Changing a nanobody's interface with a MobA-like protein

A histidine juts from a helix of the target, a MobA-like NTP transferase domain-containing protein from Alphaproteobacteria. Its ring offers both a hydrogen-bonding partner and a surface to lean on, near hydrophobic side chains and an exposed strand edge.

The target sequence is: MRTEHIAAVLLAAGTSSRFGEEDKLMATLRGKPMAAHVLETVASMAFAELVAVTRPIDDAPVLHRKLDRRGYSIIVNDRPQDGMSGSIVRAVRHVLPNRDVRGILICLADMPDVPQTHYNHICLAAEDIRSVVASTDGFSSSPPAFIGRKHFPELLALRGDQGARALLSHGLQIEAPAGILRDIDTPDDLATAG

The binder starts as this 124-residue nanobody: EVQLVESGGGVVQPGRSLRLSCAASGFTNLFYVMHWVRQAPGKGLEWIGYILNSRLIYYNPSLKSLVTISRDDSTNTLYLQMNSLRAEDTAIYYCAKSRIISPGYESNGNFDYWGKGTLVTVSS

Every structure and binding outcome here comes from computation rather than experiment. Numbering is sequential along each chain and follows no antibody scheme.

The histidine is H121, and the target's helical surface continues through L124 and A125, faced by the binder's CDR2 loop. CDR3 pairs backbone to backbone with the target strand running from L172 to E175, while CDR1 lies against target R130, V132, G171 and L172. Each mutant is built on the best design so far, called the current lead, and compared with it.

Carrying L52V and R99Q, the binder is predicted to bind better than the starting design. In CDR2, the smaller valine keeps leucine's contacts with target A125 and L172. In CDR3, glutamine retains arginine's hydrogen bonds to the target backbone at S169, G171 and Q173, and also rests against G171, so these bonds evidently need no positive charge. Elsewhere, binder I100 gains contact with target T136 and E175, while binder Y58 loses its bond to H121. Neither replacement can be credited alone, and both enter the current lead.

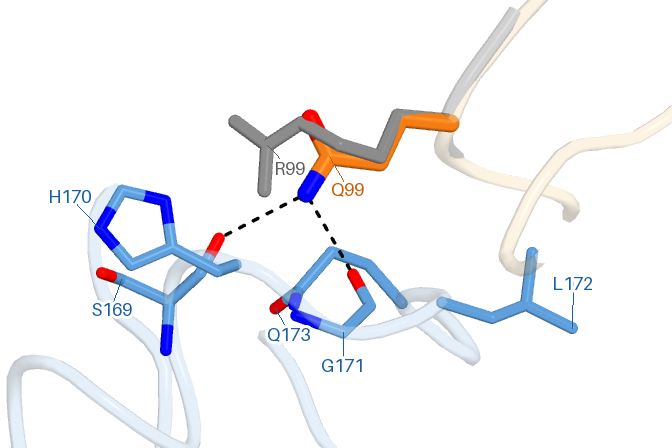
R99Q is shown beside target S169 to Q173, with the old side chain gray, the new one orange and target residues blue. Only one of the repeated predictions is pictured each time, with dashes for its possible hydrogen bonds; the description keeps to bonds found in a majority of the models.

According to the prediction, F31S with P103N makes the binder far worse at holding the target. In the current lead, F31 of CDR1 spreads across target R130, S131, V132, G171 and L172, and P103 of CDR3 sits against H121 and I174. Exchanging both rings for small polar groups probably removes important packing, but the mutant cannot be placed reliably on the target.

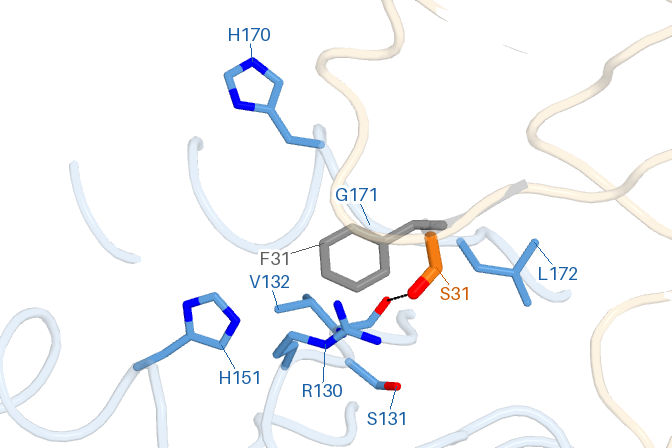
F31S is shown with target R130, S131, V132, G171 and L172.

I100R seems to leave predicted affinity intact. This CDR3 isoleucine touches target T136, Q173 and E175. Arginine's long stem can cover the same surface, and it adds a hydrogen bond to the backbone of target G138. The cost of taking a charged group partly out of water may cancel that gain. The current lead keeps isoleucine.

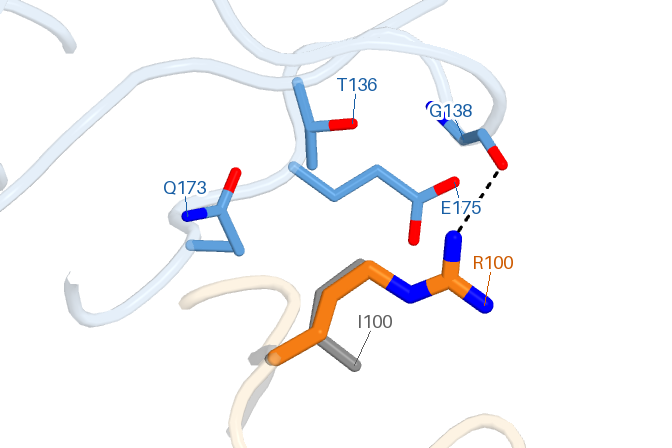
I100R is shown with target T136, G138, Q173 and E175.

As long as L30T and S102Y are included, the binder is expected to underperform the current lead. Position 30 in CDR1 only grazes target R130 with either side chain. In CDR3, tyrosine gives up serine's hydrogen bond to target E175 and lies against E175 and P177 instead. The lost bond is the likelier cause, though the pair leaves this open.

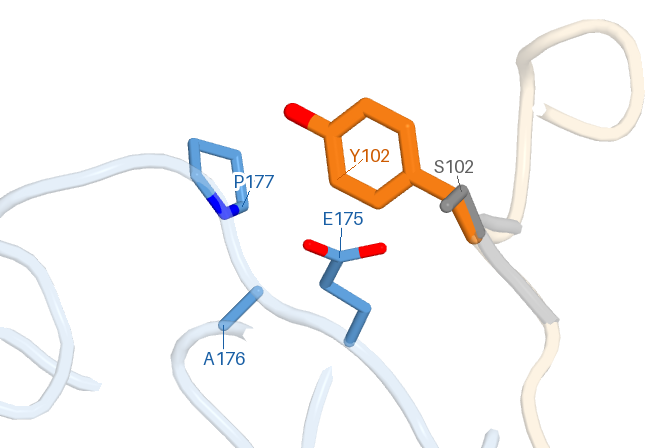
S102Y is shown with target E175, A176 and P177.

For I101L with S102P, the prediction amounts to a setback. Leucine preserves this CDR3 position's backbone bonds to target Q173 and E175 and its contact with I174. Proline, which has neither a hydroxyl nor a backbone NH, loses serine's bond to E175, and binder V33 and I100 also shed contacts. Again, the target glutamate appears to favor a hydrogen-bond donor beside it.

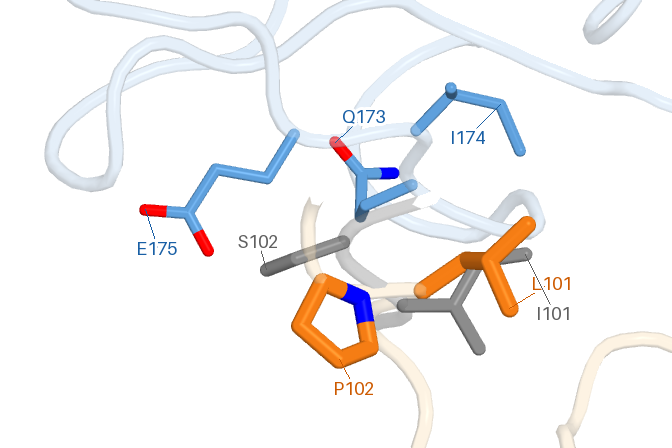
I101L and S102P are shown with target Q173, I174 and E175.

In the mutant with F31Q and I100Y, modelled recognition of the target is poorer. Glutamine trades phenylalanine's broad packing for hydrogen bonds to target S131 and the A125 backbone. Tyrosine merely brushes L172 and Q173, where isoleucine lay against T136, Q173 and E175. Binder P103 also leaves H121 and I174. The new polar bonds apparently cannot repay so much lost packing.

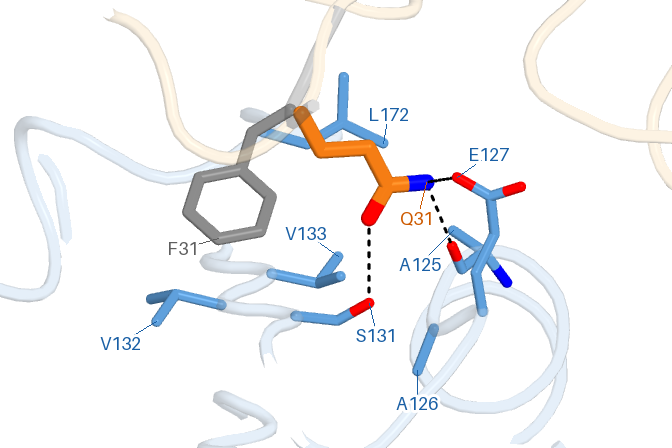
F31Q is shown with target A125, S131, V132 and L172.

Carrying P103W, the binder is predicted to bind worse than the current lead. Tryptophan keeps proline's contacts with target H121 and I174, reaches L124 and adds a hydrogen bond to H121. These contacts do not explain the loss. One possibility is that proline's restricted backbone holds CDR3 in a useful shape.

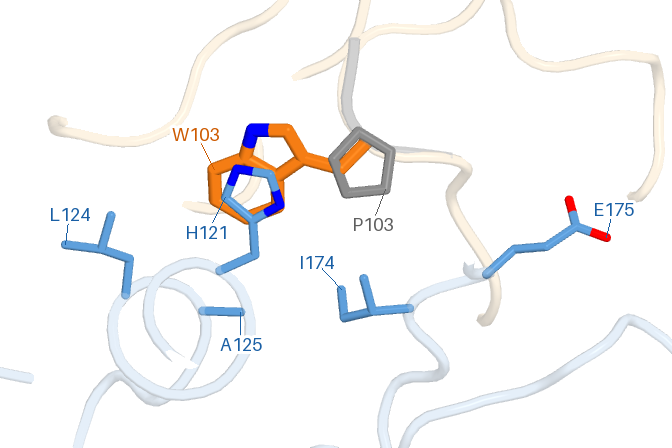
P103W is shown with target H121, L124 and I174.

By the computed result, L56F with P103E leaves the binder far worse at holding the target. L56 of CDR2 normally touches target A125, and P103 touches H121 and I174, but this mutant has no dependable bound arrangement to inspect. A carboxylate beside the hydrophobic I174 is plausibly costly, as is losing proline's rigidity. The share due to L56F is unknown.

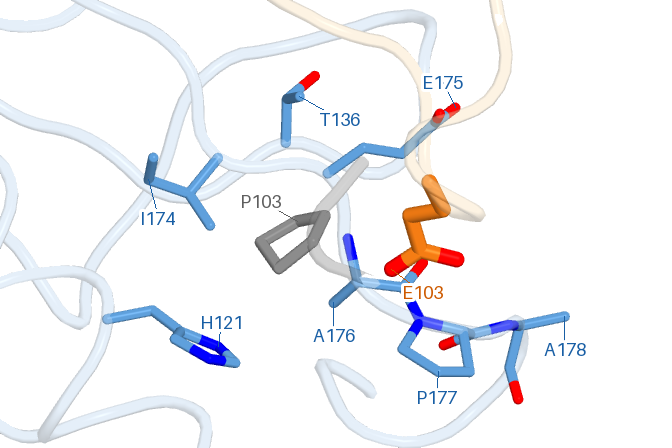
P103E, laid onto the current lead's pose, is shown with target H121, I174 and E175.

Q99F with P103K seems to diminish predicted affinity greatly. The model again settles on no trustworthy placement. Phenylalanine's side chain cannot reproduce glutamine's hydrogen bonds to the target backbone at S169 and G171, and lysine puts a flexible, charged chain where proline met H121 and I174. Either could contribute.

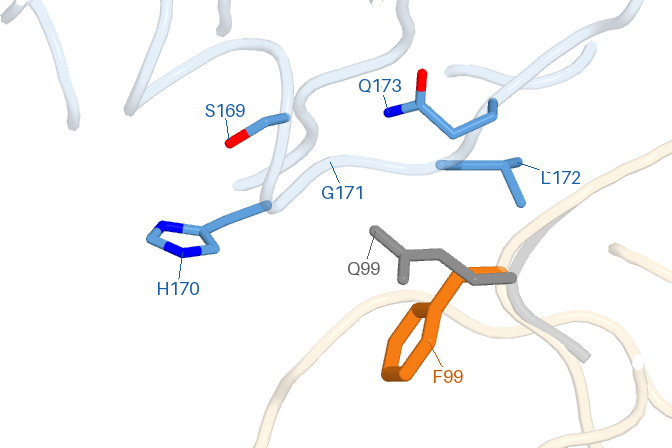
Q99F is shown with target S169 to Q173.

With L30S and V33A included, the binder is expected to outbind the current lead. Both replacements shrink CDR1 side chains. Leucine only grazed target R130, and serine skims R130, S131 and L172, while alanine retains little of valine's contact with L172. The contacts offer no clear reason for the gain, although serine may suit a largely exposed position better than leucine. Both replacements are carried forward.

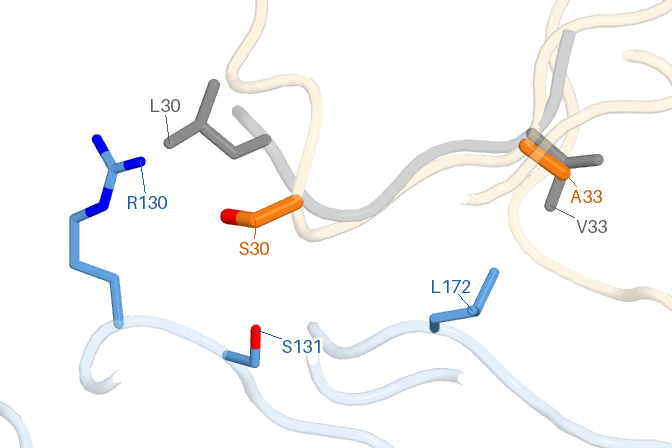
L30S and V33A are shown with target R130, S131 and L172.

The computed summary for L56N with Q99N is a setback. At 56, asparagine barely reaches target L124 and A125, giving up leucine's hydrophobic contact with A125. At 99, the main-chain bond to target Q173 survives, but the bonds that glutamine makes in the current lead to the backbone of S169, H170 and G171 disappear. Asparagine has the same amide on a stem one carbon shorter, which suggests that reach matters here.

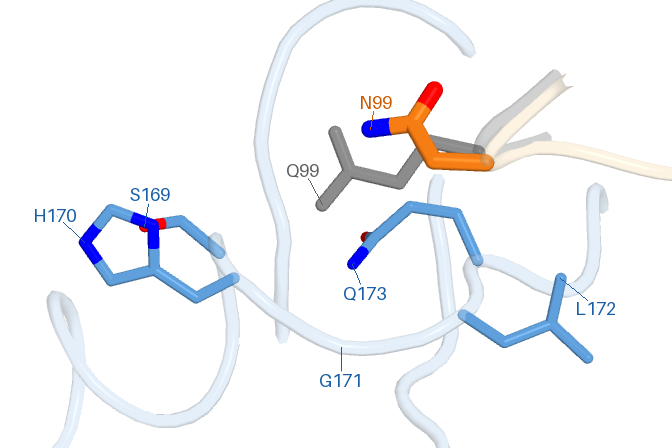
Q99N is shown with target S169 to Q173.

In the I101V mutant, predicted recognition of the target is intact. Valine loses isoleucine's contact with target I174 but keeps both backbone bonds, to Q173 and E175. This position therefore seems to work mainly through strand pairing, which both beta-branched residues suit. The current lead retains I101.

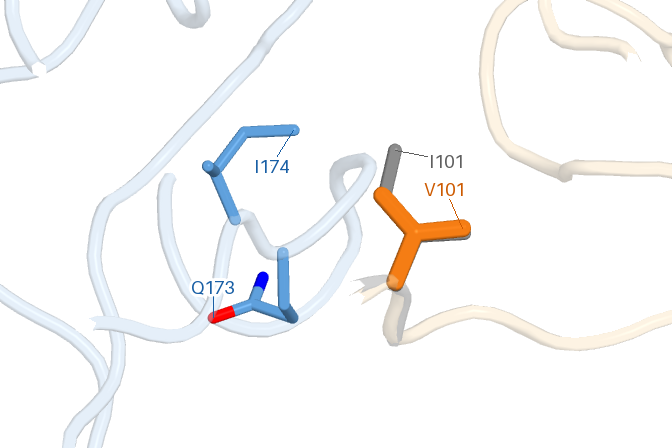
I101V is shown with target Q173 and I174.

Carrying L56Y, the binder is predicted to bind better than the current lead. Leucine touched only target A125, whereas tyrosine lies along H121, L124 and A125 and hydrogen-bonds to H121. A ring with a polar tip appears well matched to a hydrophobic helix face bearing a histidine. Binder R55 lets go of L124, but N53 gains contact with target E127, and framework R71 recovers the salt bridge to E127 seen in the starting design. L56Y joins the current lead.

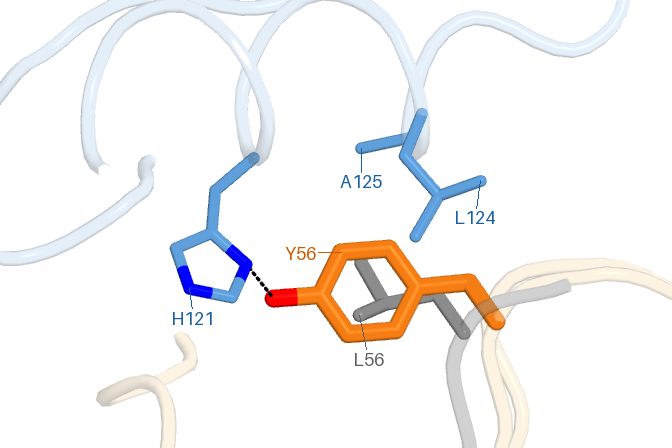
L56Y is shown with target H121, L124 and A125.

According to the prediction, P103G makes the binder far worse at holding the target. Glycine forms a backbone hydrogen bond to target H121 but has no side chain to rest on H121 and I174. Binder S102 also loses its bond to E175, and Q99 its bond to H170. Since both a larger and a smaller residue fare worse as single replacements, proline probably supplies loop shape as well as packing.

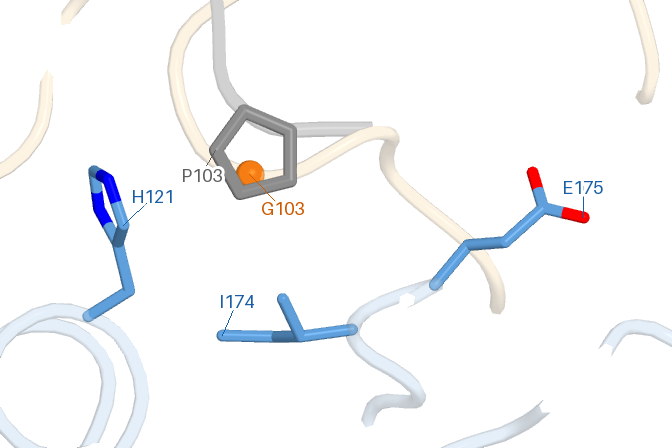
P103G is shown with target H121, I174 and E175.

V52I seems to diminish modelled affinity sharply. Isoleucine touches target A125 and L172 just as valine does, yet binder N53 loses its hydrogen bond to the A125 backbone and R71 loses its salt bridge to E127. One extra carbon may be enough to nudge CDR2 out of place. That fits the earlier gain when leucine gave way to valine, although that replacement came paired.

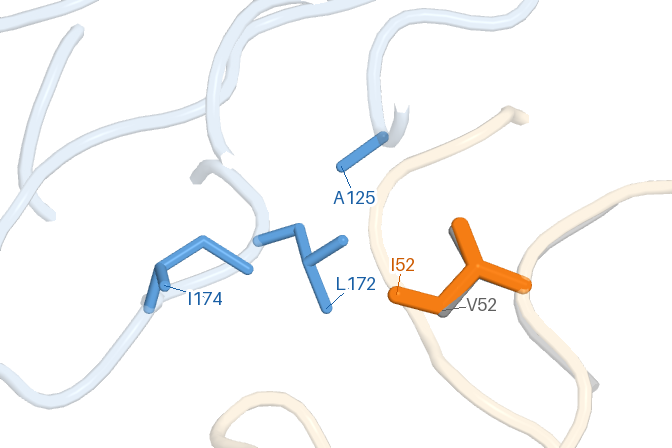
V52I is shown with target A125, L172 and I174.

As long as I101V and N110F are included, the binder is expected to trail the current lead. Valine again keeps the strand pairing and loses contact with target I174. Position 110 in CDR3 makes no lasting target contact with either side chain. Because I101V was neutral in an earlier lead, N110F is the likelier cause, perhaps acting through loop shape: binder Q99 loses its bond to H170, and F31 shifts from G171 to S131.

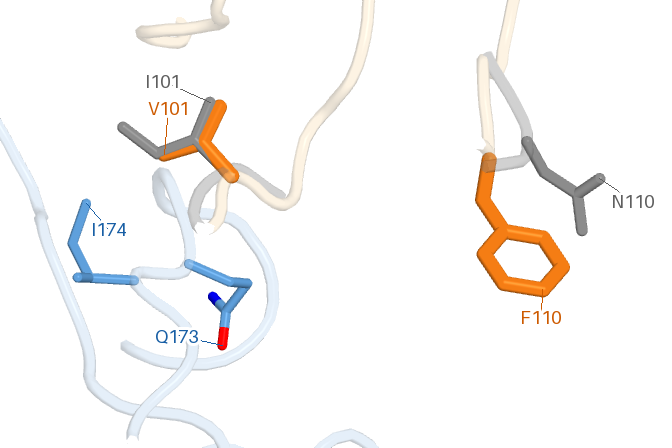
I101V and N110F are shown with target Q173 and I174.

For I100F, the predicted result is a setback. In the current lead, isoleucine touches only target Q173. Phenylalanine covers T136 and E175 as well, but neighboring binder Q99 stops resting on Q173. A rigid ring may disturb this stretch where flexible arginine can adapt, in keeping with the poorer paired mutant containing I100Y.

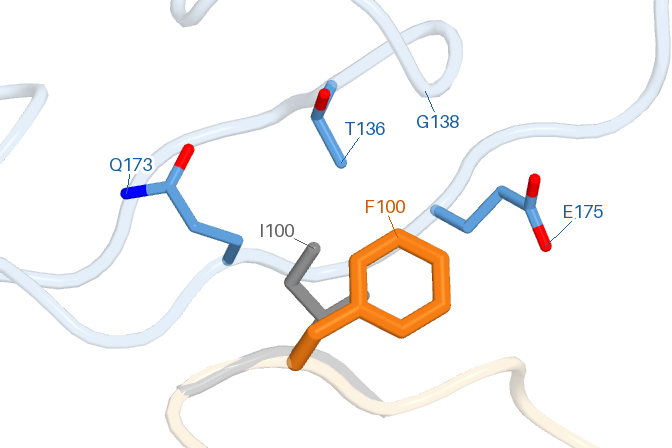
I100F is shown with target T136, G138, Q173 and E175.

The best design overall carries L30S, V33A, L52V, L56Y and R99Q, and is predicted to bind far better than the start, with a confidently modelled interface.

Its sequence is: EVQLVESGGGVVQPGRSLRLSCAASGFTNSFYAMHWVRQAPGKGLEWIGYIVNSRYIYYNPSLKSLVTISRDDSTNTLYLQMNSLRAEDTAIYYCAKSQIISPGYESNGNFDYWGKGTLVTVSS

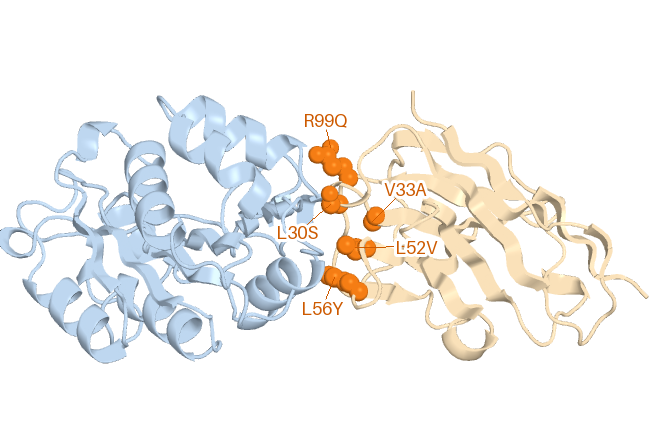
The whole final complex is shown with the target pale blue, the binder pale orange and side chains that differ from the start as orange spheres.

Against this target, the predictions favor a binder that grips both helix and strand. On the helix side, they favor tyrosine at binder position 56 to cover target H121, L124 and A125, and a compact valine at 52, with N53 bonding to the target backbone and R71 pairing with E127. In CDR1, they favor keeping phenylalanine at 31 against target V132 and G171, flanked by small residues at 30 and 33, though these preferences rest on paired replacements.

Along the strand, they favor glutamine at binder position 99 to reach the backbone of target S169 to G171, isoleucine or arginine at 100, isoleucine or valine at 101 for backbone pairing, serine at 102 to bond to E175, and proline at 103 against H121 and I174. They argue most strongly against replacing that proline or enlarging position 52, and also against aromatic rings at 100 and a shorter side chain at 99. Extra contacts alone do not promise better predicted binding, so judge each replacement also by what its neighbors keep.